# Swaps in a minibinder against cytochrome c oxidase assembly factor 6 homolog

The target was the cytochrome c oxidase assembly factor 6 homolog from Digenea, or possibly one domain of it.

Target sequence: MPDILRKADREQCWSSRDSYWDCVRGLMKDSDSNMPEKALIQKNCNNYRKQYEADCPDTWIRLFDQKQSFELFKSKKFEEDLKLSVRKGEK

Starting binder, 64 residues: NNKNLSPAERRIIASIKRTMEKTNNTIDDLIDLYDESGSQKYKKAIHAAEYFYPELEFVVRILQ

A model of the two together, with the target as the first chain:
Amino acid sequence: MPDILRKADREQCWSSRDSYWDCVRGLMKDSDSNMPEKALIQKNCNNYRKQYEADCPDTWIRLFDQKQSFELFKSKKFEEDLKLSVRKGEK
Amino acid sequence: NNKNLSPAERRIIASIKRTMEKTNNTIDDLIDLYDESGSQKYKKAIHAAEYFYPELEFVVRILQ
Repeated sequence: MPDILRKADREQCWSSRDSYWDCVRGLMKDSDSNMPEKALIQKNCNNYRKQYEADCPDTWIRLFDQKQSFELFKSKKFEEDLKLSVRKGEK
Repeated sequence: NNKNLSPAERRIIASIKRTMEKTNNTIDDLIDLYDESGSQKYKKAIHAAEYFYPELEFVVRILQ
């Protein structure tokens, strides 16, 4: 994979990244409050993952995975904290 | 959030998207400079800009 990408290839990489993470986020939306398991992601999002890895440099994939995983964790924690606060009447 | 955007929110998003387009084009200009000179400062600048662009994308996503 080239280390430096021109604009068209960067945009293709970003598009494939988004397709994969939209798939992963879709699994979270269908889940009752659990992070998607690795096996579930592999079963349902593997073709998107393959395209993402084909279109993006490895170093970008590591960065994007780290950022997206962290954002999913923080979003889920915030939602859980909000639900707990409303249920108990906490301010 | 699924609300309609205010005029101020639309102006902010438009400003951020303009910066994103300028950044995207600046990366290719830096690549031209790197191709001409081989200087590692341009390669480092390219990588920094490549990491900057996704942060702007995230701001837009939050606001929409």

The site on the target included a loop carrying D3, I4 and R6, a helical stretch with K7, R10, E11, W14 and R17, and another with W60, L63, F64, K67 and E71. The binder's first helix lay mainly against target residues 4 to 14, while its second reached W14, R17 and the stretch from W60 onward.

All structures and changes in binding were computed, and none was measured. Each mutant carried swaps in the binder and was compared with the parent sequence, the best design up to that point.

## I to E at position 27, E to F at position 50

This pair of swaps gave a large predicted loss and was dropped. In the parent, I27 had rested against target R10, and E50 against target W60. The mutant could not be placed reliably on the target, so neither swap could be singled out.

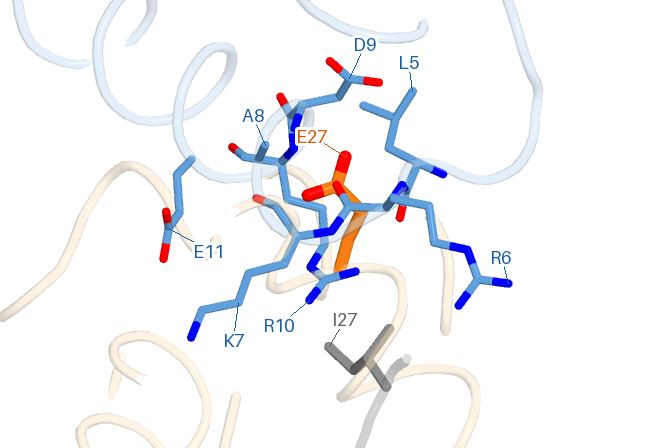
I to E at position 27, overlaid on the parent's pose, with the old side chain gray, the new one orange and target residues including R6, K7 and R10 blue. In every panel, a dashed line is a polar contact in that particular model; the discussion ignores those that don't recur across predictions.

## Y to M at position 53, P to F at position 54

Computed binding went up sharply with these second-helix swaps. P54 had touched only target F64, whereas F54 reached target W14, W60, L63 and F64. M53 kept the tyrosine's contact with target W14, which also gained binder M20 as a neighbor and lost N24.

The phenyl ring probably filled a hydrophobic hollow, and removing proline may have steadied the helix, though this mutant alone could not divide the credit. Both swaps were carried forward.

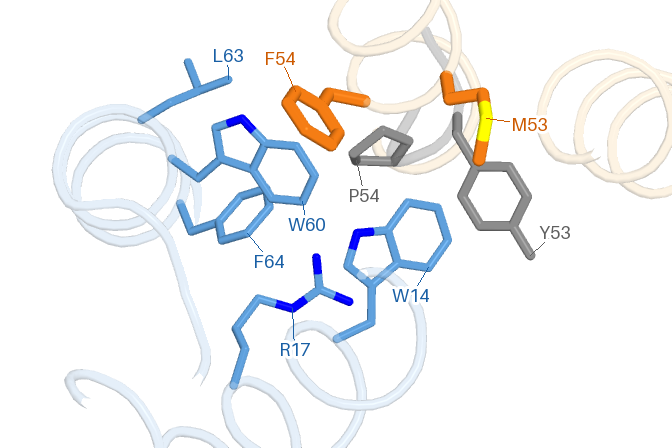
Y to M at position 53 and P to F at position 54, with target W14, W60, L63 and F64.

## E to D at position 50

Shortening this second-helix acid was predicted to be helpful, and D50 joined the parent sequence. Both side chains lay against target W60. Elsewhere, binder E57 gained contact with target W14, and binder D28 lost a backbone hydrogen bond to target R6. These shifts did not clearly explain the gain.

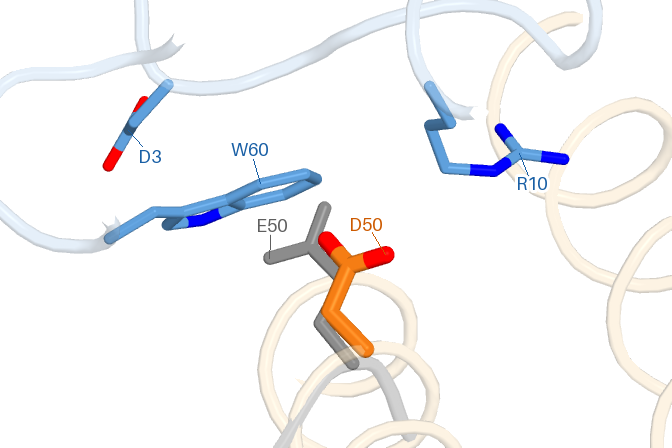
E to D at position 50, with target D3, R10 and W60.

## E to W at position 21, I to E at position 27

These first-helix swaps were predicted to be harmless but brought no gain, so the parent stayed. Position 21 had no lasting target contact in either form. E27 still leaned on target R10 and added a salt bridge to it. Binder D28 gained a salt bridge to target R6, while binder N24 slipped off target K7. The tolerance of E27 here suggested that F50 had been the trouble in the first mutant.

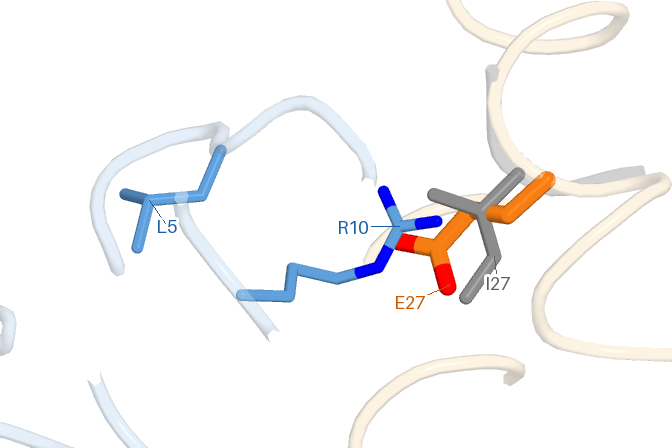
I to E at position 27, with target L5 and R10.

## R to K at position 61

Computed binding was essentially unchanged by lysine, which was not kept. On the second helix, R61 had sat near target R25, and K61 sat near target R17. One like-charge neighbor was apparently traded for another.

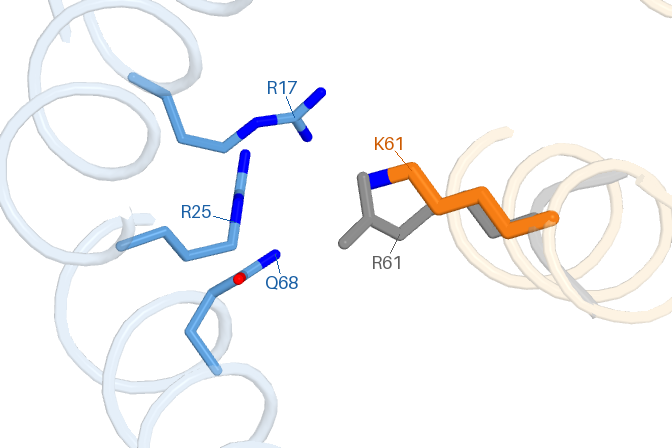
R to K at position 61, with target R17, R25 and Q68.

## F to L at position 54

Leucine was predicted to be very harmful. Where F54 had spanned target W14, W60, L63 and F64, L54 reached only F64. This single swap isolated the value of phenylalanine, which stayed. Leucine is also hydrophobic, so the ring's size and flat face were probably what suited this aromatic-rich patch.

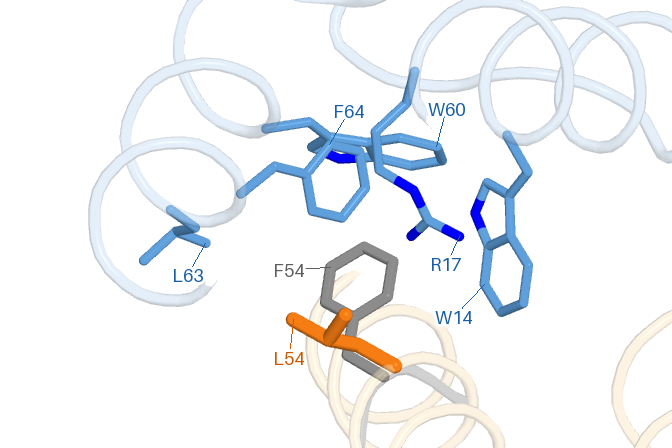
F to L at position 54, with target W14, W60, L63 and F64.

## D to W at position 28, E to Q at position 57

Replacing both acids sent computed binding far down, with no dependable model of the complex. Binder D28 had formed a salt bridge with target R10 and a hydrogen bond to the backbone of target K7. Binder E57 had paired with target R17. Neither replacement carries a charge, and tryptophan may also have been too bulky. Both acids were retained.

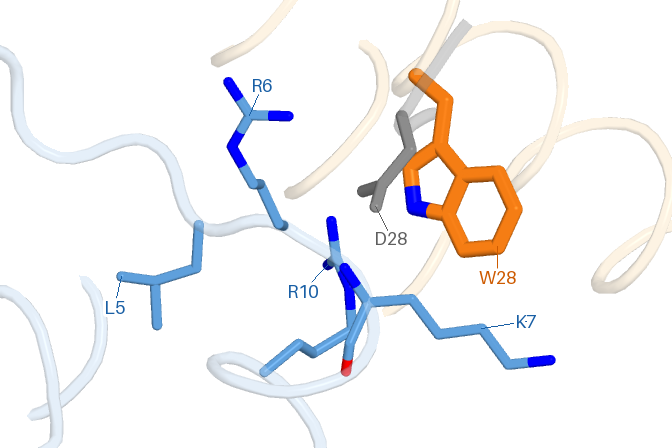
D to W at position 28, with target L5, R6, K7 and R10.

## F to S at position 54, R to I at position 61

The mutant showed a large predicted loss and was discarded. S54 hydrogen-bonded to target K67 but gave up the ring's hydrophobic contacts. I61 settled against target E71, and binder H47 against target D3. These additions apparently could not make up for uncovering the aromatic patch.

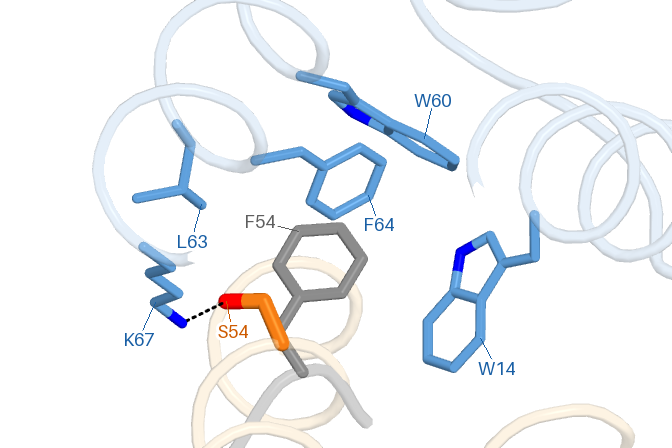
F to S at position 54, with target W14, W60, F64 and K67.

## L to A at position 33, F to L at position 54

Computed binding fell steeply with this pair, and the parent stood. Position 33, on the first helix, had no steady partner on the target before or after. L54 touched target W14 and F64 but missed W60 and L63. Given its earlier result alone, leucine was probably enough to explain the fall, despite new contacts between binder H47 and target D3.

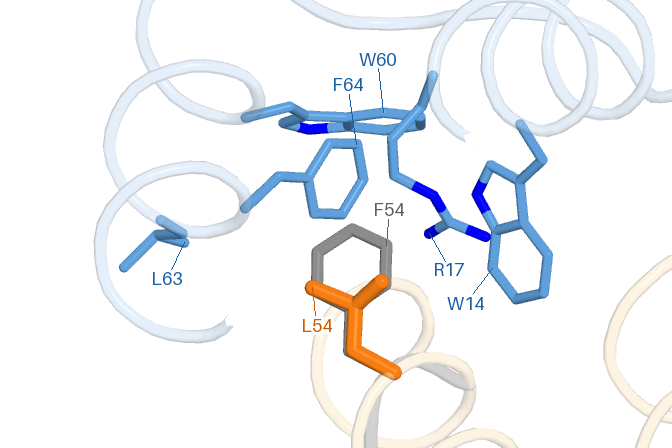
F to L at position 54, among target W14, R17, W60, L63 and F64.

## E to W at position 21, N to I at position 24, I to Q at position 31, E to D at position 55

Together these swaps were predicted to be very harmful, and none was kept. No trustworthy pose emerged, leaving only the parent's contacts as clues. Binder N24 had hydrogen-bonded to target R10 and E11, which an isoleucine side chain cannot do. Binder I31 had offered target I4 and R6 a nonpolar surface that glutamine would make polar. Positions 21 and 55 had little or no contact and seemed less likely causes.

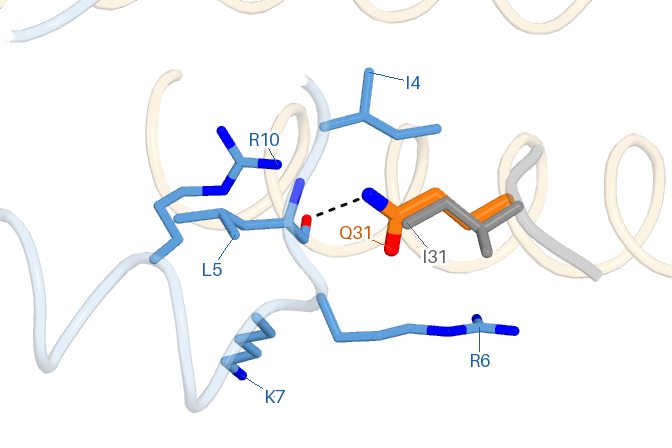
I to Q at position 31, with target I4, L5 and R6.

## F to Y at position 54, R to H at position 61

A large predicted loss ruled out this pair, and the mutant's placement was uncertain. Tyrosine adds only a hydroxyl, but that group may have lacked room or a partner among target W14, W60, L63 and F64. An effect of H61, replacing an arginine near target R25, could not be excluded.

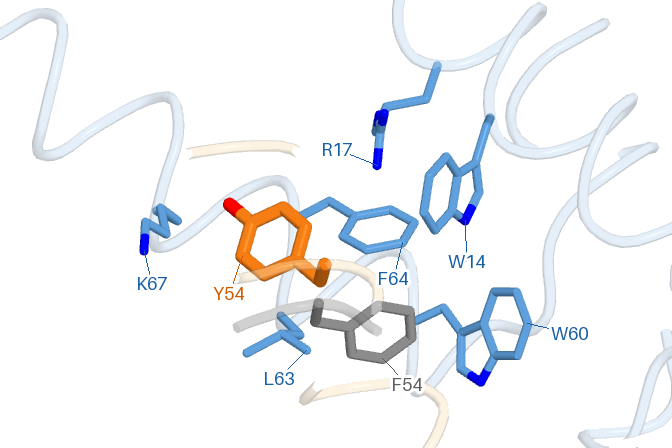
F to Y at position 54, with target W14, W60, L63 and F64.

## E to R at position 21, T to E at position 26, D to E at position 50, M to Y at position 53

Computed binding went up, and all four swaps entered the parent sequence. E50 and Y53 restored the starting residues and continued to touch target W60 and W14, respectively. Neither position 21 nor 26 held a steady target contact before or after.

Elsewhere, binder N24 regained target W14 as binder M20 and E57 left it, and E57 moved away from the like charge of target D18. Binder D28 recovered its backbone hydrogen bond to target R6, and binder K43 formed a salt bridge with target D3. The gain may have come from this resettling, but no single swap could be credited.

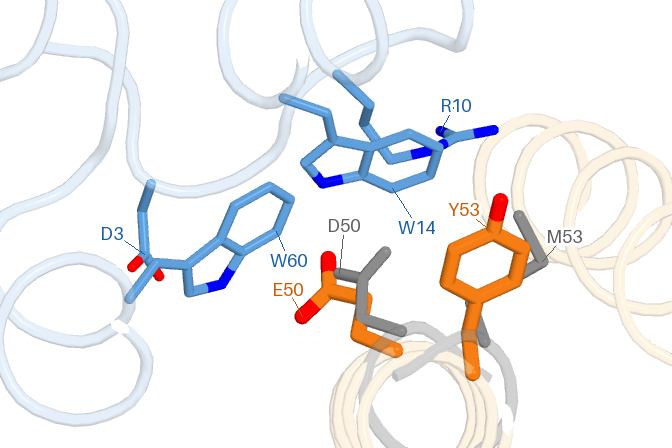
D to E at position 50 and M to Y at position 53, with target W14 and W60.

## I to V at position 31, I to D at position 46, Y to H at position 51, F to M at position 54

This combination brought a large predicted loss and was set aside. V31 preserved the contacts with target I4 and R6, and position 46 remained peripheral. H51 only grazed target L63, on which tyrosine had rested. M54 reached target L63, F64 and K67 but neither tryptophan. Thinner packing along the second helix was the likeliest explanation.

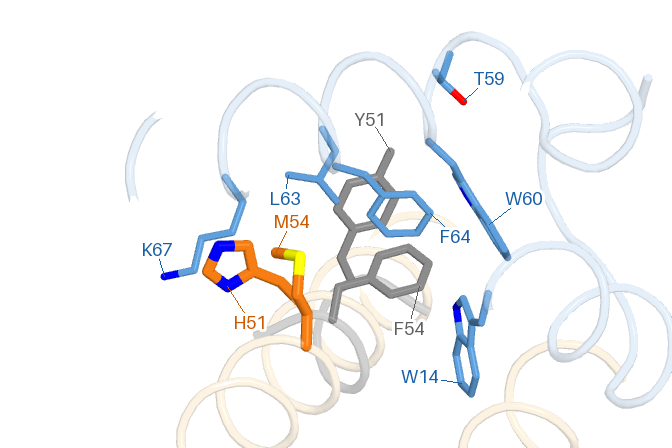
Y to H at position 51 and F to M at position 54, with target W14, W60, L63 and F64.

## I to M at position 16, E to D at position 57

The two swaps were predicted to be harmless, without displacing the parent. Position 16, on the first helix, stayed out of steady contact. D57 preserved the salt bridge to target R17, suggesting that either acid could reach it. Binder R61 lost its packing against target E71 at no evident cost.

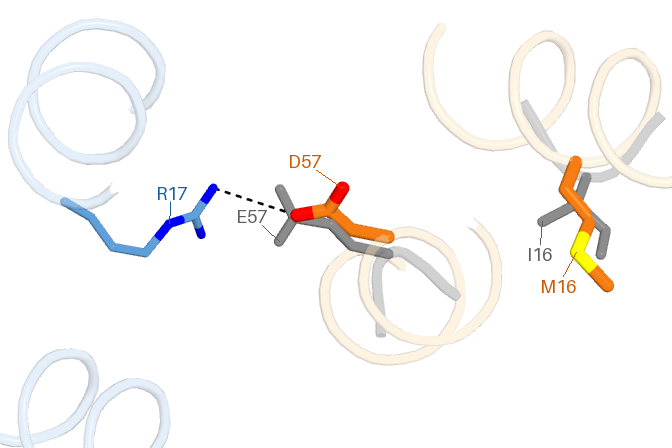
I to M at position 16 and E to D at position 57, with target R17.

## D to K at position 35

Reversing this first-helix charge left computed binding about level, and D35 stayed. Its salt bridge with target R6 gave way to two neighboring positive charges, and binder K43 lost its bridge to target D3. Those pairs seemed to contribute little, perhaps because water screened them.

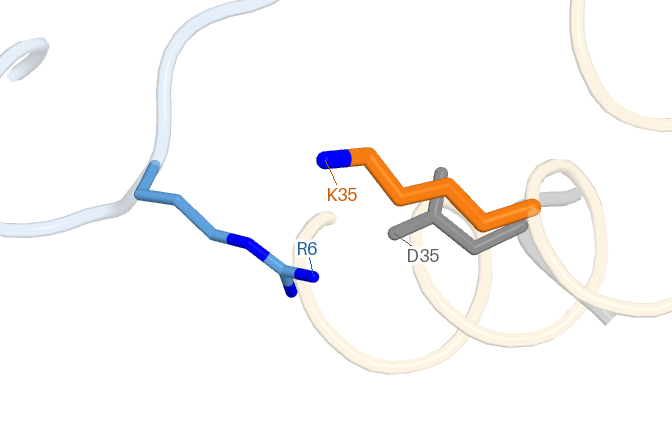
D to K at position 35, with target R6.

## N to D at position 25, I to W at position 27, Y to W at position 53, R to N at position 61

Computed binding dropped heavily, and the mutant was not kept. D25 turned a hydrogen bond with target K7 into a salt bridge, W27 extended from target R10 to W14 and W60, and W53 stayed on target W14. However, N61 lost the salt bridge to target E71, binder D28 lost some contacts with target R6 and K7, and binder K43 no longer bridged to target D3. The larger rings may have pushed the binder out of its close fit.

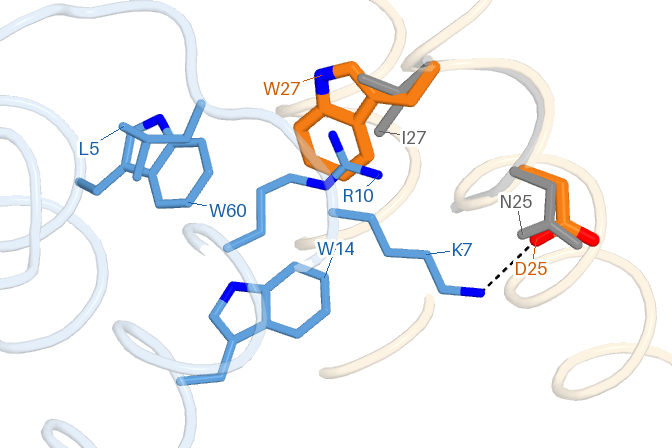
N to D at position 25 and I to W at position 27, with target K7, R10, W14 and W60.

## D to W at position 28, F to V at position 54

This pair was predicted to be very harmful and was rejected. No reliable complex was obtained. The swaps removed both the acid paired with target R10 and the ring spanning the target's hydrophobic patch, which valine was probably too small to cover.

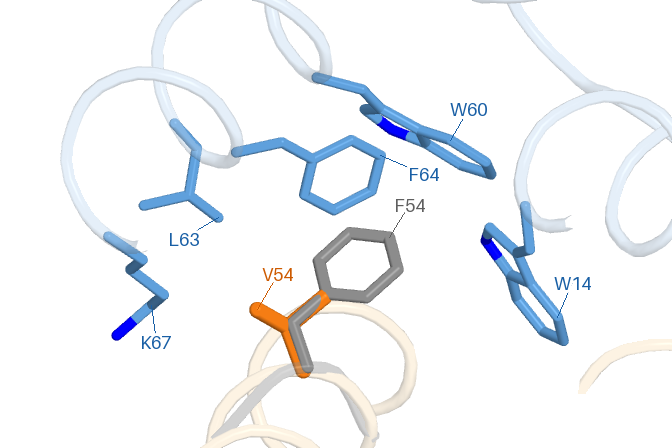
F to V at position 54, overlaid on the parent's pose, with target W14, W60, L63 and F64.

## N to W at position 24, N to D at position 25

Replacing the two asparagines gave a large predicted loss, so both remained. W24 lay against target R10, E11 and W14 but made none of N24's hydrogen bonds, and D25 lost touch with target K7. Binder D28 also lost hydrogen bonds to target R6 and K7, while binder I62 met target F70. Bulk at position 24 may have shifted the first helix.

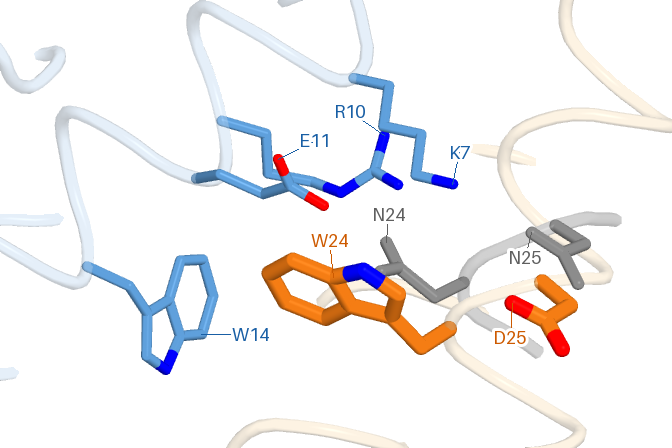
N to W at position 24 and N to D at position 25, with target K7, R10, E11 and W14.

## N to Q at position 24, K to Y at position 43, E to G at position 50, F to L at position 54

Computed binding went far down, leaving the parent in place. Q24 preserved the asparagine's contacts, and Y43 exchanged a salt bridge with target D3 for a hydrogen bond and packing. G50 lost target W60, and L54 lost target W60 and L63. Leucine could plausibly account for the loss, though glycine may also have loosened the helix.

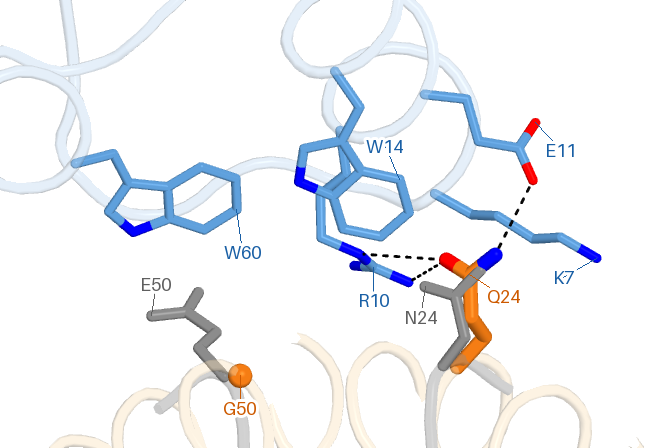
N to Q at position 24 and E to G at position 50, with target R10, E11, W14 and W60.

## The final design and what the target wants

The best sequence overall: NNKNLSPAERRIIASIKRTMRKTNNEIDDLIDLYDESGSQKYKKAIHAAEYFYFELEFVVRILQ

It showed a large predicted gain over the start, with a confidently modelled interface. The net swaps were E to R at position 21, T to E at position 26 and P to F at position 54.

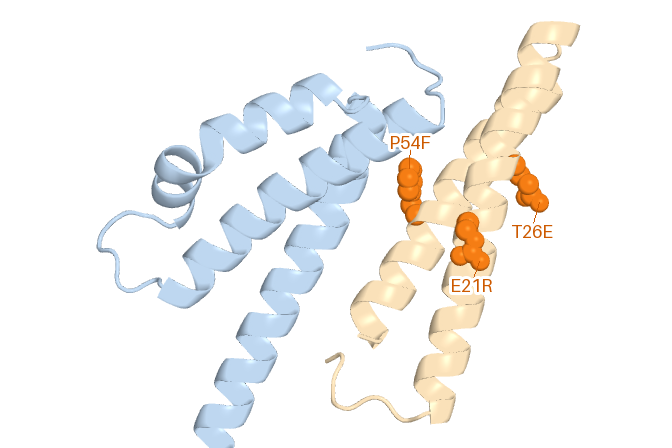
The final complex, with the target pale blue, the binder pale orange and side chains that differ from the start as orange spheres.

Above all, the predictions favored phenylalanine at binder position 54, against target W14, W60, L63 and F64 and flanked by binder E50, Y51 and Y53. Leucine alone caused a large predicted loss, as did every mutant containing S, Y, M or V there, although those carried other swaps.

On the first helix, the predictions favored compact polar residues: N24 to hydrogen-bond with target R10 and E11, and D28 to pair with target R10 and hold the backbone of K7. Nonpolar I31 covered target I4. This evidence came from combined swaps, as did the case for avoiding tryptophan at positions 24, 27 and 28 and for keeping an acid rather than F or G at position 50.

Either acid at position 57 paired with target R17, and lysine was tolerated at positions 35 and 61. Added salt bridges and bulk did not reliably raise computed binding. The predictions favored keeping the phenyl ring seated and the first helix's hydrogen bonds intact.